# Interface substitutions in a minibinder against a Mov34/MPN/PAD-1 family protein

The target was a Mov34/MPN/PAD-1 family protein from Alphaproteobacteria, possibly a single domain of it. The binder was a minibinder of 85 residues.

Target sequence: MENSKSIKCSLWRWWCICRQLKKRGHGTHESGAFLLGKETGSSKCITSAVYYDDIDPKALSTGIVRLRGGATSEVWRICRENGLQVIADVHTHPGGAGQSNSDKKHPMVSMDGHVALILPHFAEAPFTFSKVGVYRYCGAKTWSSCPSPKLRWFTVWFEVMS

Starting binder sequence: DIVERLARRLKELSDDSRIFRIVFAIRLYKKPDGGRKLVIKIIIFSLGPPSIEDILEFINKIFEVMMEVLGDEDLDVELEIEFVN

Backbone model:
Amino acid sequence: MENSKSIKCSLWRWWCICRQLKKRGHGTHESGAFLLGKETGSSKCITSAVYYDDIDPKALSTGIVRLRGGATSEVWRICRENGLQVIADVHTHPGGAGQSNSDKKHPMVSMDGHVALILPHFAEAPFTFSKVGVYRYCGAKTWSSCPSPKLRWFTVWFEVMS
Amino acid sequence: DIVERLARRLKELSDDSRIFRIVFAIRLYKKPDGGRKLVIKIIIFSLGPPSIEDILEFINKIFEVMMEVLGDEDLDVELEIEFVN
Repeated sequence: MENSKSIKCSLWRWWCICRQLKKRGHGTHESGAFLLGKETGSSKCITSAVYYDDIDPKALSTGIVRLRGGATSEVWRICRENGLQVIADVHTHPGGAGQSNSDKKHPMVSMDGHVALILPHFAEAPFTFSKVGVYRYCGAKTWSSCPSPKLRWFTVWFEVMS
Repeated sequence: DIVERLARRLKELSDDSRIFRIVFAIRLYKKPDGGRKLVIKIIIFSLGPPSIEDILEFINKIFEVMMEVLGDEDLDVELEIEFVN
């Protein structure tokens, strides 16, 4: 069964997301967001973000990303009301973009095929595409590592087939 | 106004760059729902052979200007960039 789709995001949108994540982390702690958008043909296009600290004011307070129960209901409401879906989630790391054991054990969305992105260095450098971690959830707390994104025609492309 | 400020800042980036020049068009529209839409078209020209790093650094400067001028506005932004050697 072929289930893979490319994910894309305009360069301006990607830059804005990275700058928001950097701002919200203040250089001292992780930040994160759900990335929303629409599926079009063979790709999914990220068109907006819902930042974790906007839906749970305490989400970033411990230095790592934690959402309280019920906070994700707001994301599903936004999606339902606007004809959007959750395309991916993203969070930052102080160092490199590898998944921690905690990241692997606590997927933000526990659905086969869900994509998680990790930005190194508190999202300091939005155009360092080769250092972005891209991971696809395979169920049972297992993940597949995907290639780093590539810039083509001022669009950031994520190839998430395994 | 925001169009005039953005145009002035983009021209400054162009004039100050050793490698790049830009031509741009900026239009502001009222949407049917009462919101506003800003359409920006930017064509970047190179005066010499740029590296990819030079191009991305210049785009970052453009985006910094855009965020500075537009960051607090409730605007729908549509951006088109073209690069011409």

All structures and effects described here were computed from modelled interfaces; none was measured by experiment.

The site centred on a target helix bearing L11, W12, R13, W15, C16 and R19, with F127 and F154 on nearby loops and L151 on a strand. It was largely greasy and aromatic, with positive charge at R13 and R19. The starting binder met it with helix 2 and strand 3. From helix 2, F63 packed against target L11, W12, W15 and F127; L56 and I59 covered the loop phenylalanines; M66 and M67 lay against the tryptophans; N60 hydrogen-bonded to W15; and E64 formed a salt bridge with R19. From strand 3, L79 touched W12, while I81 and F83 packed on F154. Each variant below was built on the baseline, meaning the best design up to that point.

## 1. Positions 77, 81 and 84

This variant carried three strand 3 substitutions: V to L at position 77, I to L at position 81 and V to I at position 84. It is predicted to bind more tightly than the starting design, and became the baseline. Binder V77 had only grazed target W12, whereas L77 packed against it, perhaps because leucine is larger. L81 kept its contact with F154, and position 84 touched nothing steadily in either form. Binder I59 also gained L11. The three effects cannot be separated.

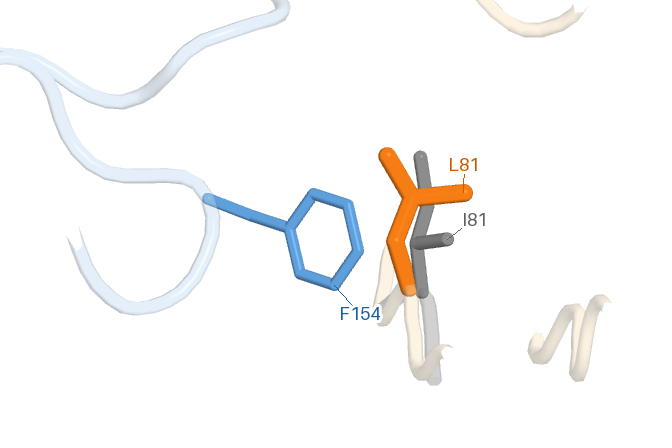
Substitution of I to L at binder position 81, beside target F154; the old side chain is gray, the new one orange and the target blue. In every panel, a dashed line is a polar contact in that particular model; the discussion ignores those that don't recur across predictions.

## 2. Positions 64, 67 and 79

The substitutions were E to M at position 64, M to S at position 67 and L to P at position 79. The variant is predicted to bind far more weakly, so the baseline was kept. Before the change, binder E64 paired with target R19 and packed on W15, M67 covered W12 and W15, and L79 packed on W12. The model gave no reliable placement for the variant, so its contacts cannot explain the loss. Removing the negative charge opposite R19 may have contributed.

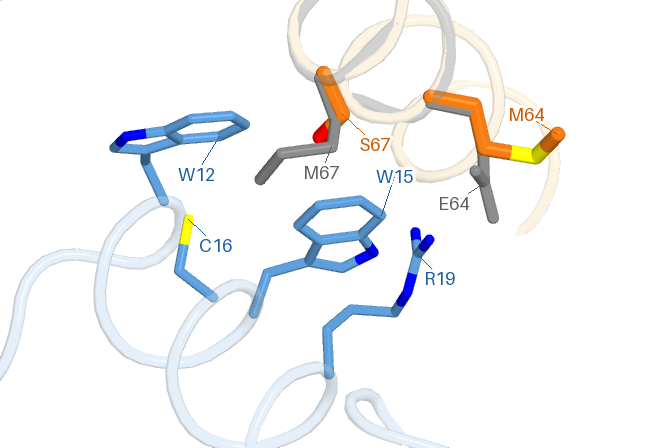
Substitutions of M to S at position 67 and E to M at position 64, with the variant laid onto the baseline pose near target W12, W15, C16 and R19.

## 3. Positions 52, 77, 78 and 79

Four substitutions were combined: I to E at position 52, L to V at position 77, E to D at position 78 and L to P at position 79. Tighter binding is predicted, and all four were carried into a new baseline. Position 77 thus returned to its original valine. Both V77 and P79 still packed on target W12, while positions 52 and 78 had no steady contact before or after. The listed contacts therefore do not account for the gain. They do show that proline at 79 can be accommodated in this setting.

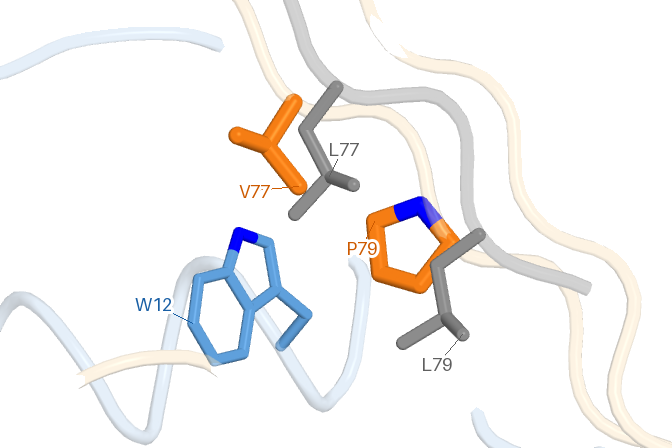
Substitutions of L to V at position 77 and L to P at position 79, beside target W12.

## 4. Positions 56, 63, 64 and 81

Here L became N at position 56, F became W at position 63, E became D at position 64 and L became M at position 81. Predicted binding was far weaker, and the baseline stood. The binder shifted on the target. W63 reached W14, C18 and F129 but lost W12, and the side chain of N56 hydrogen-bonded to the backbone of L151 instead of packing on F127. D64 lost both W15 and the R19 salt bridge, and N60 lost its hydrogen bond to W15. The bulkier tryptophan may have fitted poorly in the original arrangement, though four changes were made together.

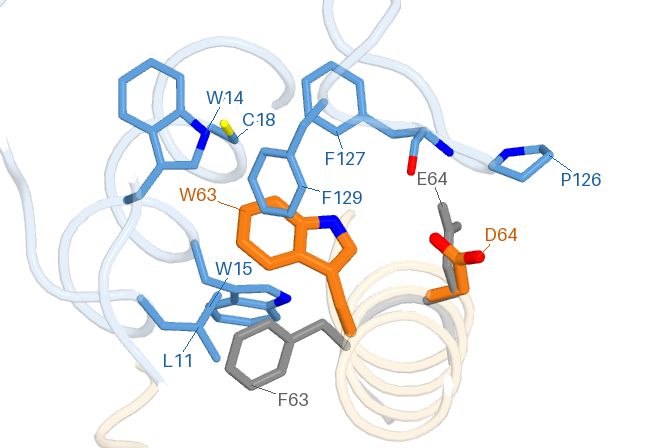
Substitutions of F to W at position 63 and E to D at position 64, with the old binder laid onto the new pose near target L11, W14, W15, C18, P126, F127 and F129.

## 5. Positions 64, 66, 67 and 81

The substitutions were E to D at position 64, M to Y at position 66, M to L at position 67 and L to P at position 81. This variant is predicted to bind far more weakly and was not carried forward. Y66 still packed on target W12, but L67 kept only W15 out of W12, W15 and R19. P81 touched W12 rather than F154, and D64 made no steady contact. The pose moved, costing N60 its hydrogen bond to W15. Aspartate's shorter side chain may explain the lost salt bridge with R19.

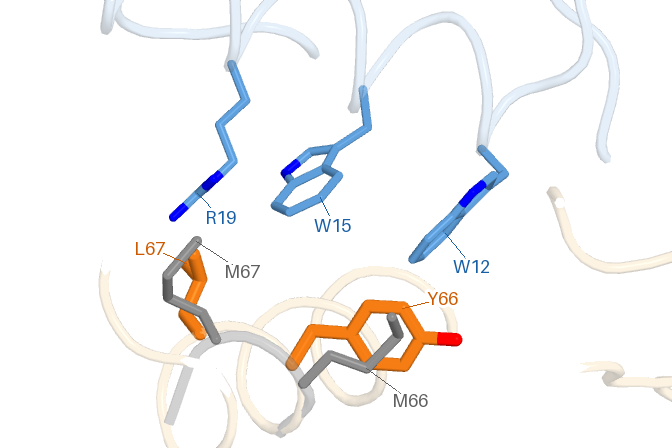
Substitutions of M to L at position 67 and M to Y at position 66, with the old binder laid onto the new pose near target W12, W15 and R19.

## 6. Positions 63, 67, 82 and 83

F was changed to L at position 63, M to E at position 67, E to K at position 82 and F to Y at position 83. Binding is predicted to be far weaker, leaving the baseline in place. In the baseline, F63 packed on target L11, W12, W15 and F127, M67 on W12, W15 and R19, and F83 on F154; E82 made only slight contact with F154. No dependable pose emerged for the variant. A charged glutamate at 67 probably suits the tryptophans less well than methionine, but its share of the loss is unknown.

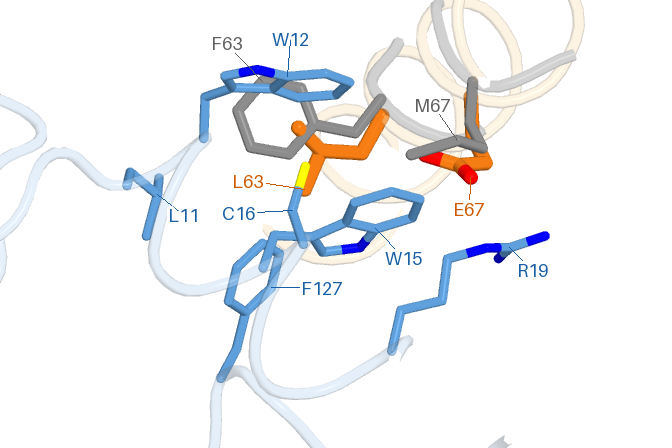
Substitutions of F to L at position 63 and M to E at position 67, with the variant laid onto the baseline pose near target L11, W12, W15, C16, R19 and F127.

## 7. Positions 25, 60 and 64

This variant combined A to S at position 25, N to Y at position 60 and E to M at position 64. It is predicted to bind more weakly, and the baseline was retained. Y60 replaced the hydrogen bond to target W15 with packing on W15 and F127. M64 still packed on W15 but, being uncharged, could not keep the salt bridge with R19, a likely part of the cost. Binder D78 gained a salt bridge with R13 and a hydrogen bond to S10, which evidently did not compensate. Position 25 made no steady contact.

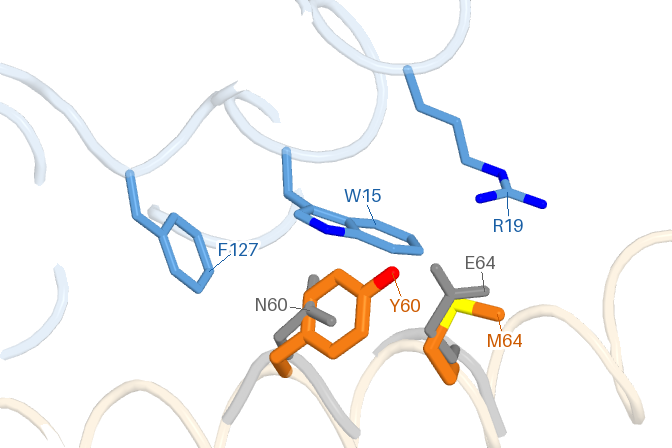
Substitutions of N to Y at position 60 and E to M at position 64, near target W15, R19 and F127.

## 8. Positions 63, 64, 81 and 83

Four residues changed: F to Y at position 63, E to R at position 64, L to V at position 81 and F to Y at position 83. The result is predicted to be far weaker binding, and none of the changes was kept. The baseline residues had covered the target's tryptophans, paired with R19 and packed on F154. With the variant's placement uncertain, its new contacts cannot be read. Arginine at 64 would put like charge near R19, a plausible contributor.

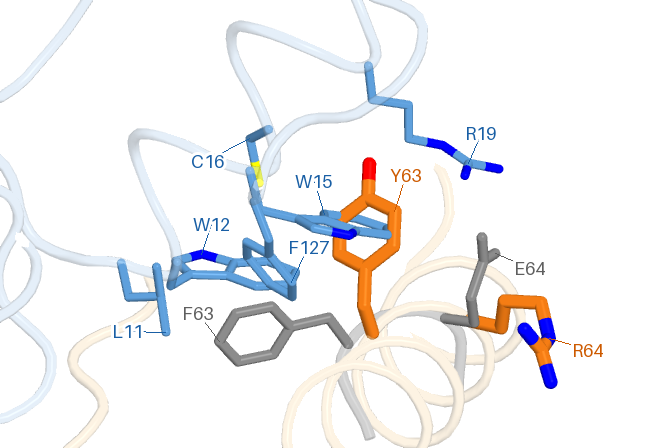
Substitutions of F to Y at position 63 and E to R at position 64, with the variant laid onto the baseline pose near target L11, W12, W15, C16, R19 and F127.

## 9. Positions 33, 49 and 67

The changes were D to E at position 33, P to K at position 49 and M to S at position 67. Predicted binding was essentially unchanged, and the baseline was not replaced. Positions 33 and 49 lay in loops without steady target contact. S67 kept W15 but gave up W12 and R19, as expected for a smaller side chain. Some of methionine's contact at 67 therefore seems dispensable, unless the loop changes offset its loss.

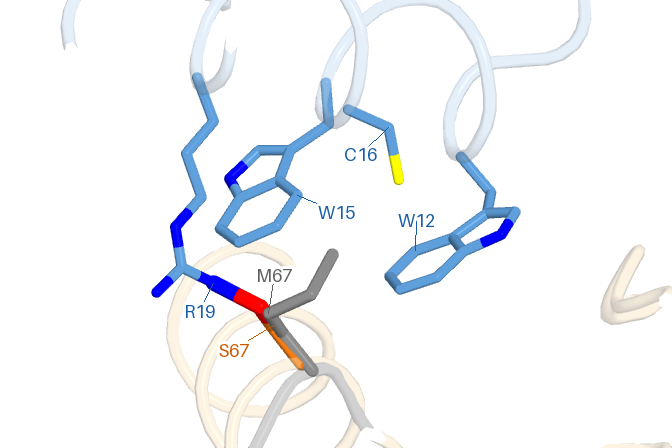
Substitution of M to S at position 67, near target W12, W15, C16 and R19.

## 10. Positions 56, 63, 64 and 81

L was replaced by M at position 56, F by L at position 63, E by D at position 64 and L by Q at position 81. The variant is predicted to bind far more weakly, so the baseline remained. The replaced side chains had packed on target F127, the tryptophans and F154, and had paired with R19. The variant could not be placed with confidence, so the contacts do not identify a cause. Polar glutamine is a doubtful match for F154.

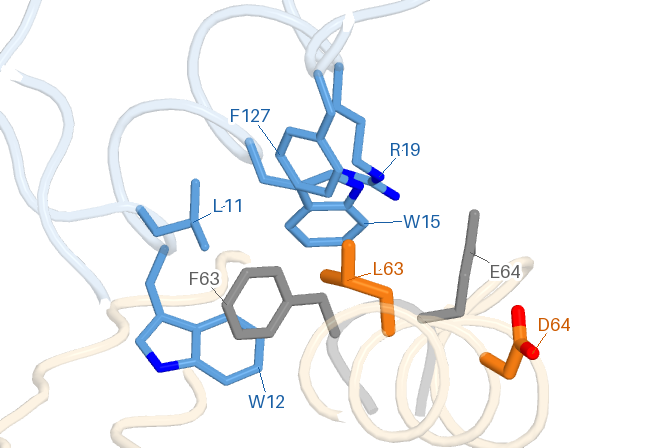
Substitutions of F to L at position 63 and E to D at position 64, near target L11, W12, W15, R19 and F127.

## 11. Positions 60, 63 and 64

N to D at position 60, F to I at position 63 and E to R at position 64 were introduced together. Much weaker binding is predicted, and the baseline was unchanged. D60 lost the hydrogen bond to target W15, I63 kept W12, W15 and F127 but not L11, and R64 had no steady contact. The binder also shifted, and L81 left F154. Repulsion between R64 and target R19 may have helped displace it.

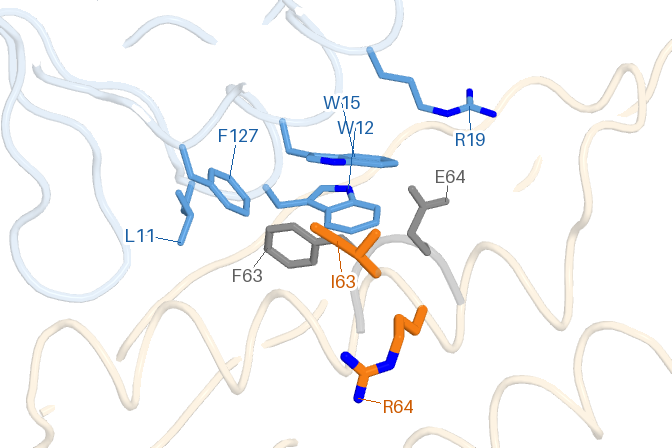
Substitutions of F to I at position 63 and E to R at position 64, near target L11, W12, W15, R19 and F127.

## 12. Positions 56, 63, 64 and 81

The set was L to V at position 56, F to Y at position 63, E to M at position 64 and L to F at position 81. Binding is predicted to be far weaker, and the baseline carried on. Tyrosine keeps an aromatic ring at 63 but adds a polar group where the baseline phenylalanine met L11, W12, W15 and F127, which may be unfavourable. The modelled pose was too uncertain to test this or to separate the four changes.

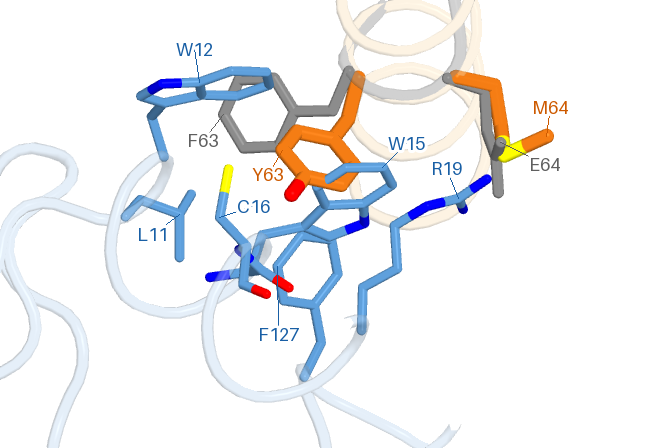
Substitutions of F to Y at position 63 and E to M at position 64, with the variant laid onto the baseline pose near target L11, W12, W15, C16, R19 and F127.

## 13. Positions 64, 81 and 83

E became H at position 64, L became Y at position 81 and F became L at position 83. This variant, too, is predicted to bind far more weakly, and was set aside. Y81 packed on target W12 and F154, and its side chain hydrogen-bonded to the backbone of F154; L83 packed on W153 and F154. H64, however, lost W15 and R19, and a shift in pose cost N60 its hydrogen bond to W15. New strand contacts apparently did not repay those losses on the helix.

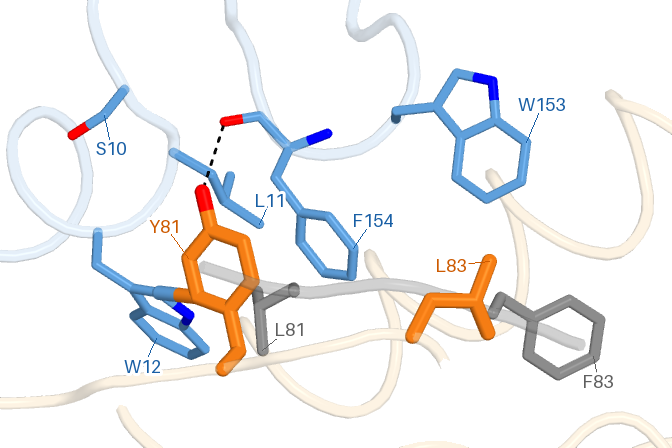
Substitutions of L to Y at position 81 and F to L at position 83, near target S10, L11, W12, W153 and F154.

## 14. Positions 63, 77, 81 and 83

The substitutions were F to V at position 63, V to I at position 77, L to M at position 81 and F to R at position 83. Predicted binding fell far below that of the baseline, which was kept. V63 retained only target W15, consistent with its smaller size. I77 barely met W12 and R19, M81 packed on W12 and F154, and R83 moved from F154 to W153. The pose shifted, and N60 lost its hydrogen bond to W15.

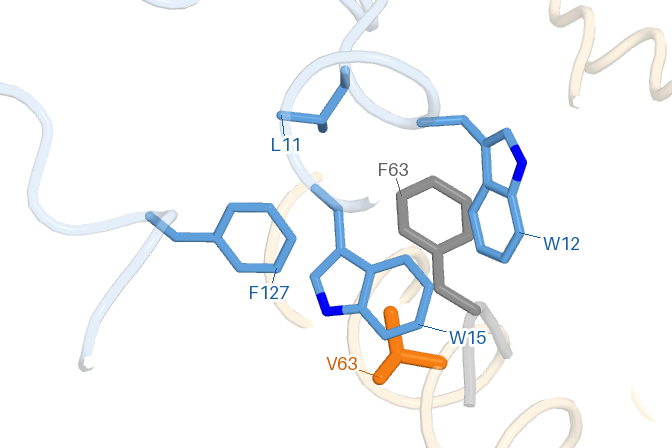
Substitution of F to V at position 63, near target L11, W12, W15 and F127.

## 15. Positions 43, 50, 59 and 60

This variant had I to V at position 43, P to Q at position 50, I to V at position 59 and N to F at position 60. It is predicted to bind about as tightly as the baseline, which was therefore not replaced. V59 kept target F154 but lost L11 and F127. F60 gave up the hydrogen bond to W15 and packed on L11, W15 and F127 instead. That aromatic packing may have offset the losses. Positions 43 and 50 had no steady contact.

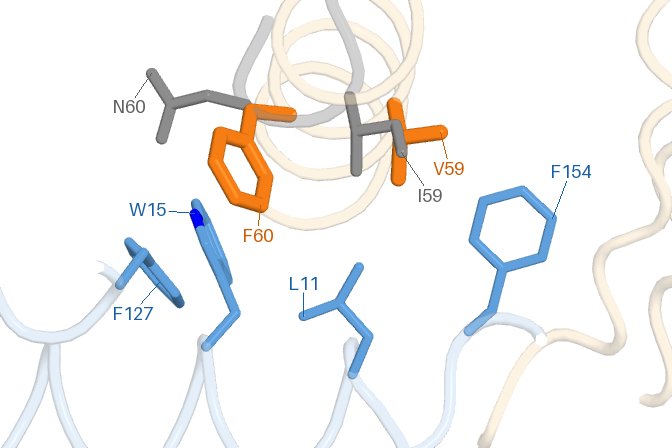
Substitutions of N to F at position 60 and I to V at position 59, near target L11, W15, F127 and F154.

## 16. Positions 63, 81 and 82

F was changed to I at position 63, L to K at position 81 and E to A at position 82. The variant is predicted to bind far more weakly, and the baseline survived. I63 kept target W12 and W15 but lost L11 and F127. K81 lost F154, where a charged side chain is probably a poor substitute for leucine. The pose shifted, and E64, though itself unaltered, lost both W15 and its salt bridge with R19.

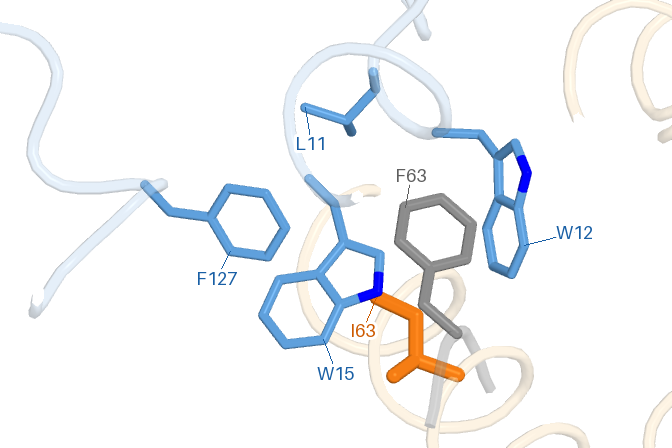
Substitution of F to I at position 63, near target L11, W12, W15 and F127.

## Final design

The best design was the variant from section 3. It differed from the start by I to E at position 52, E to D at position 78, L to P at position 79, I to L at position 81 and V to I at position 84. It is predicted to bind more tightly than the starting design, with a confidently modelled interface.

Final binder sequence: DIVERLARRLKELSDDSRIFRIVFAIRLYKKPDGGRKLVIKIIIFSLGPPSEEDILEFINKIFEVMMEVLGDEDLDVDPELEFIN

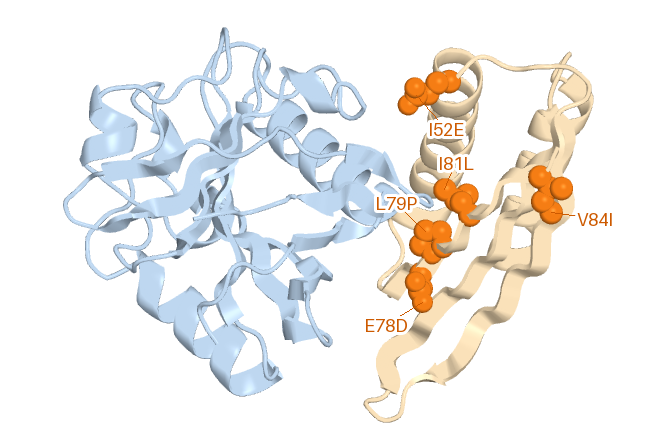
The whole final complex, with the target pale blue, the binder pale orange and the side chains that differ from the start shown as orange spheres.

## What this target wants from a binder

The predictions favor a greasy helix 2 centred on F63, set among target L11, W12, W15 and F127. Tryptophan, tyrosine, leucine, isoleucine and valine there all appeared in far weaker variants, though always alongside other changes. They also favor glutamate at 64, which can pair with R19: aspartate, methionine, arginine and histidine each accompanied a loss, again never alone.

On strand 3, the predictions favor leucine at 81 and phenylalanine at 83, both against F154. Every replacement of either in the later baseline came with a large loss, but never in isolation. Near W12, valine at 77 and proline at 79 were both compatible with the best design.

Other positions looked more tolerant. At 60, asparagine's hydrogen bond to W15 could be exchanged for phenylalanine's packing without predicted loss in one combination, while tyrosine and aspartate came with weaker binding. Valine at 59 and serine at 67 also appeared in variants that held level. L56 is best left as a greasy residue facing F127, although its own contribution was never isolated.

What the predictions advise against is reversing the charge opposite R19, placing charged or polar groups against F154, and counting new contacts as gains when the helix loses its hold on W15 and R19.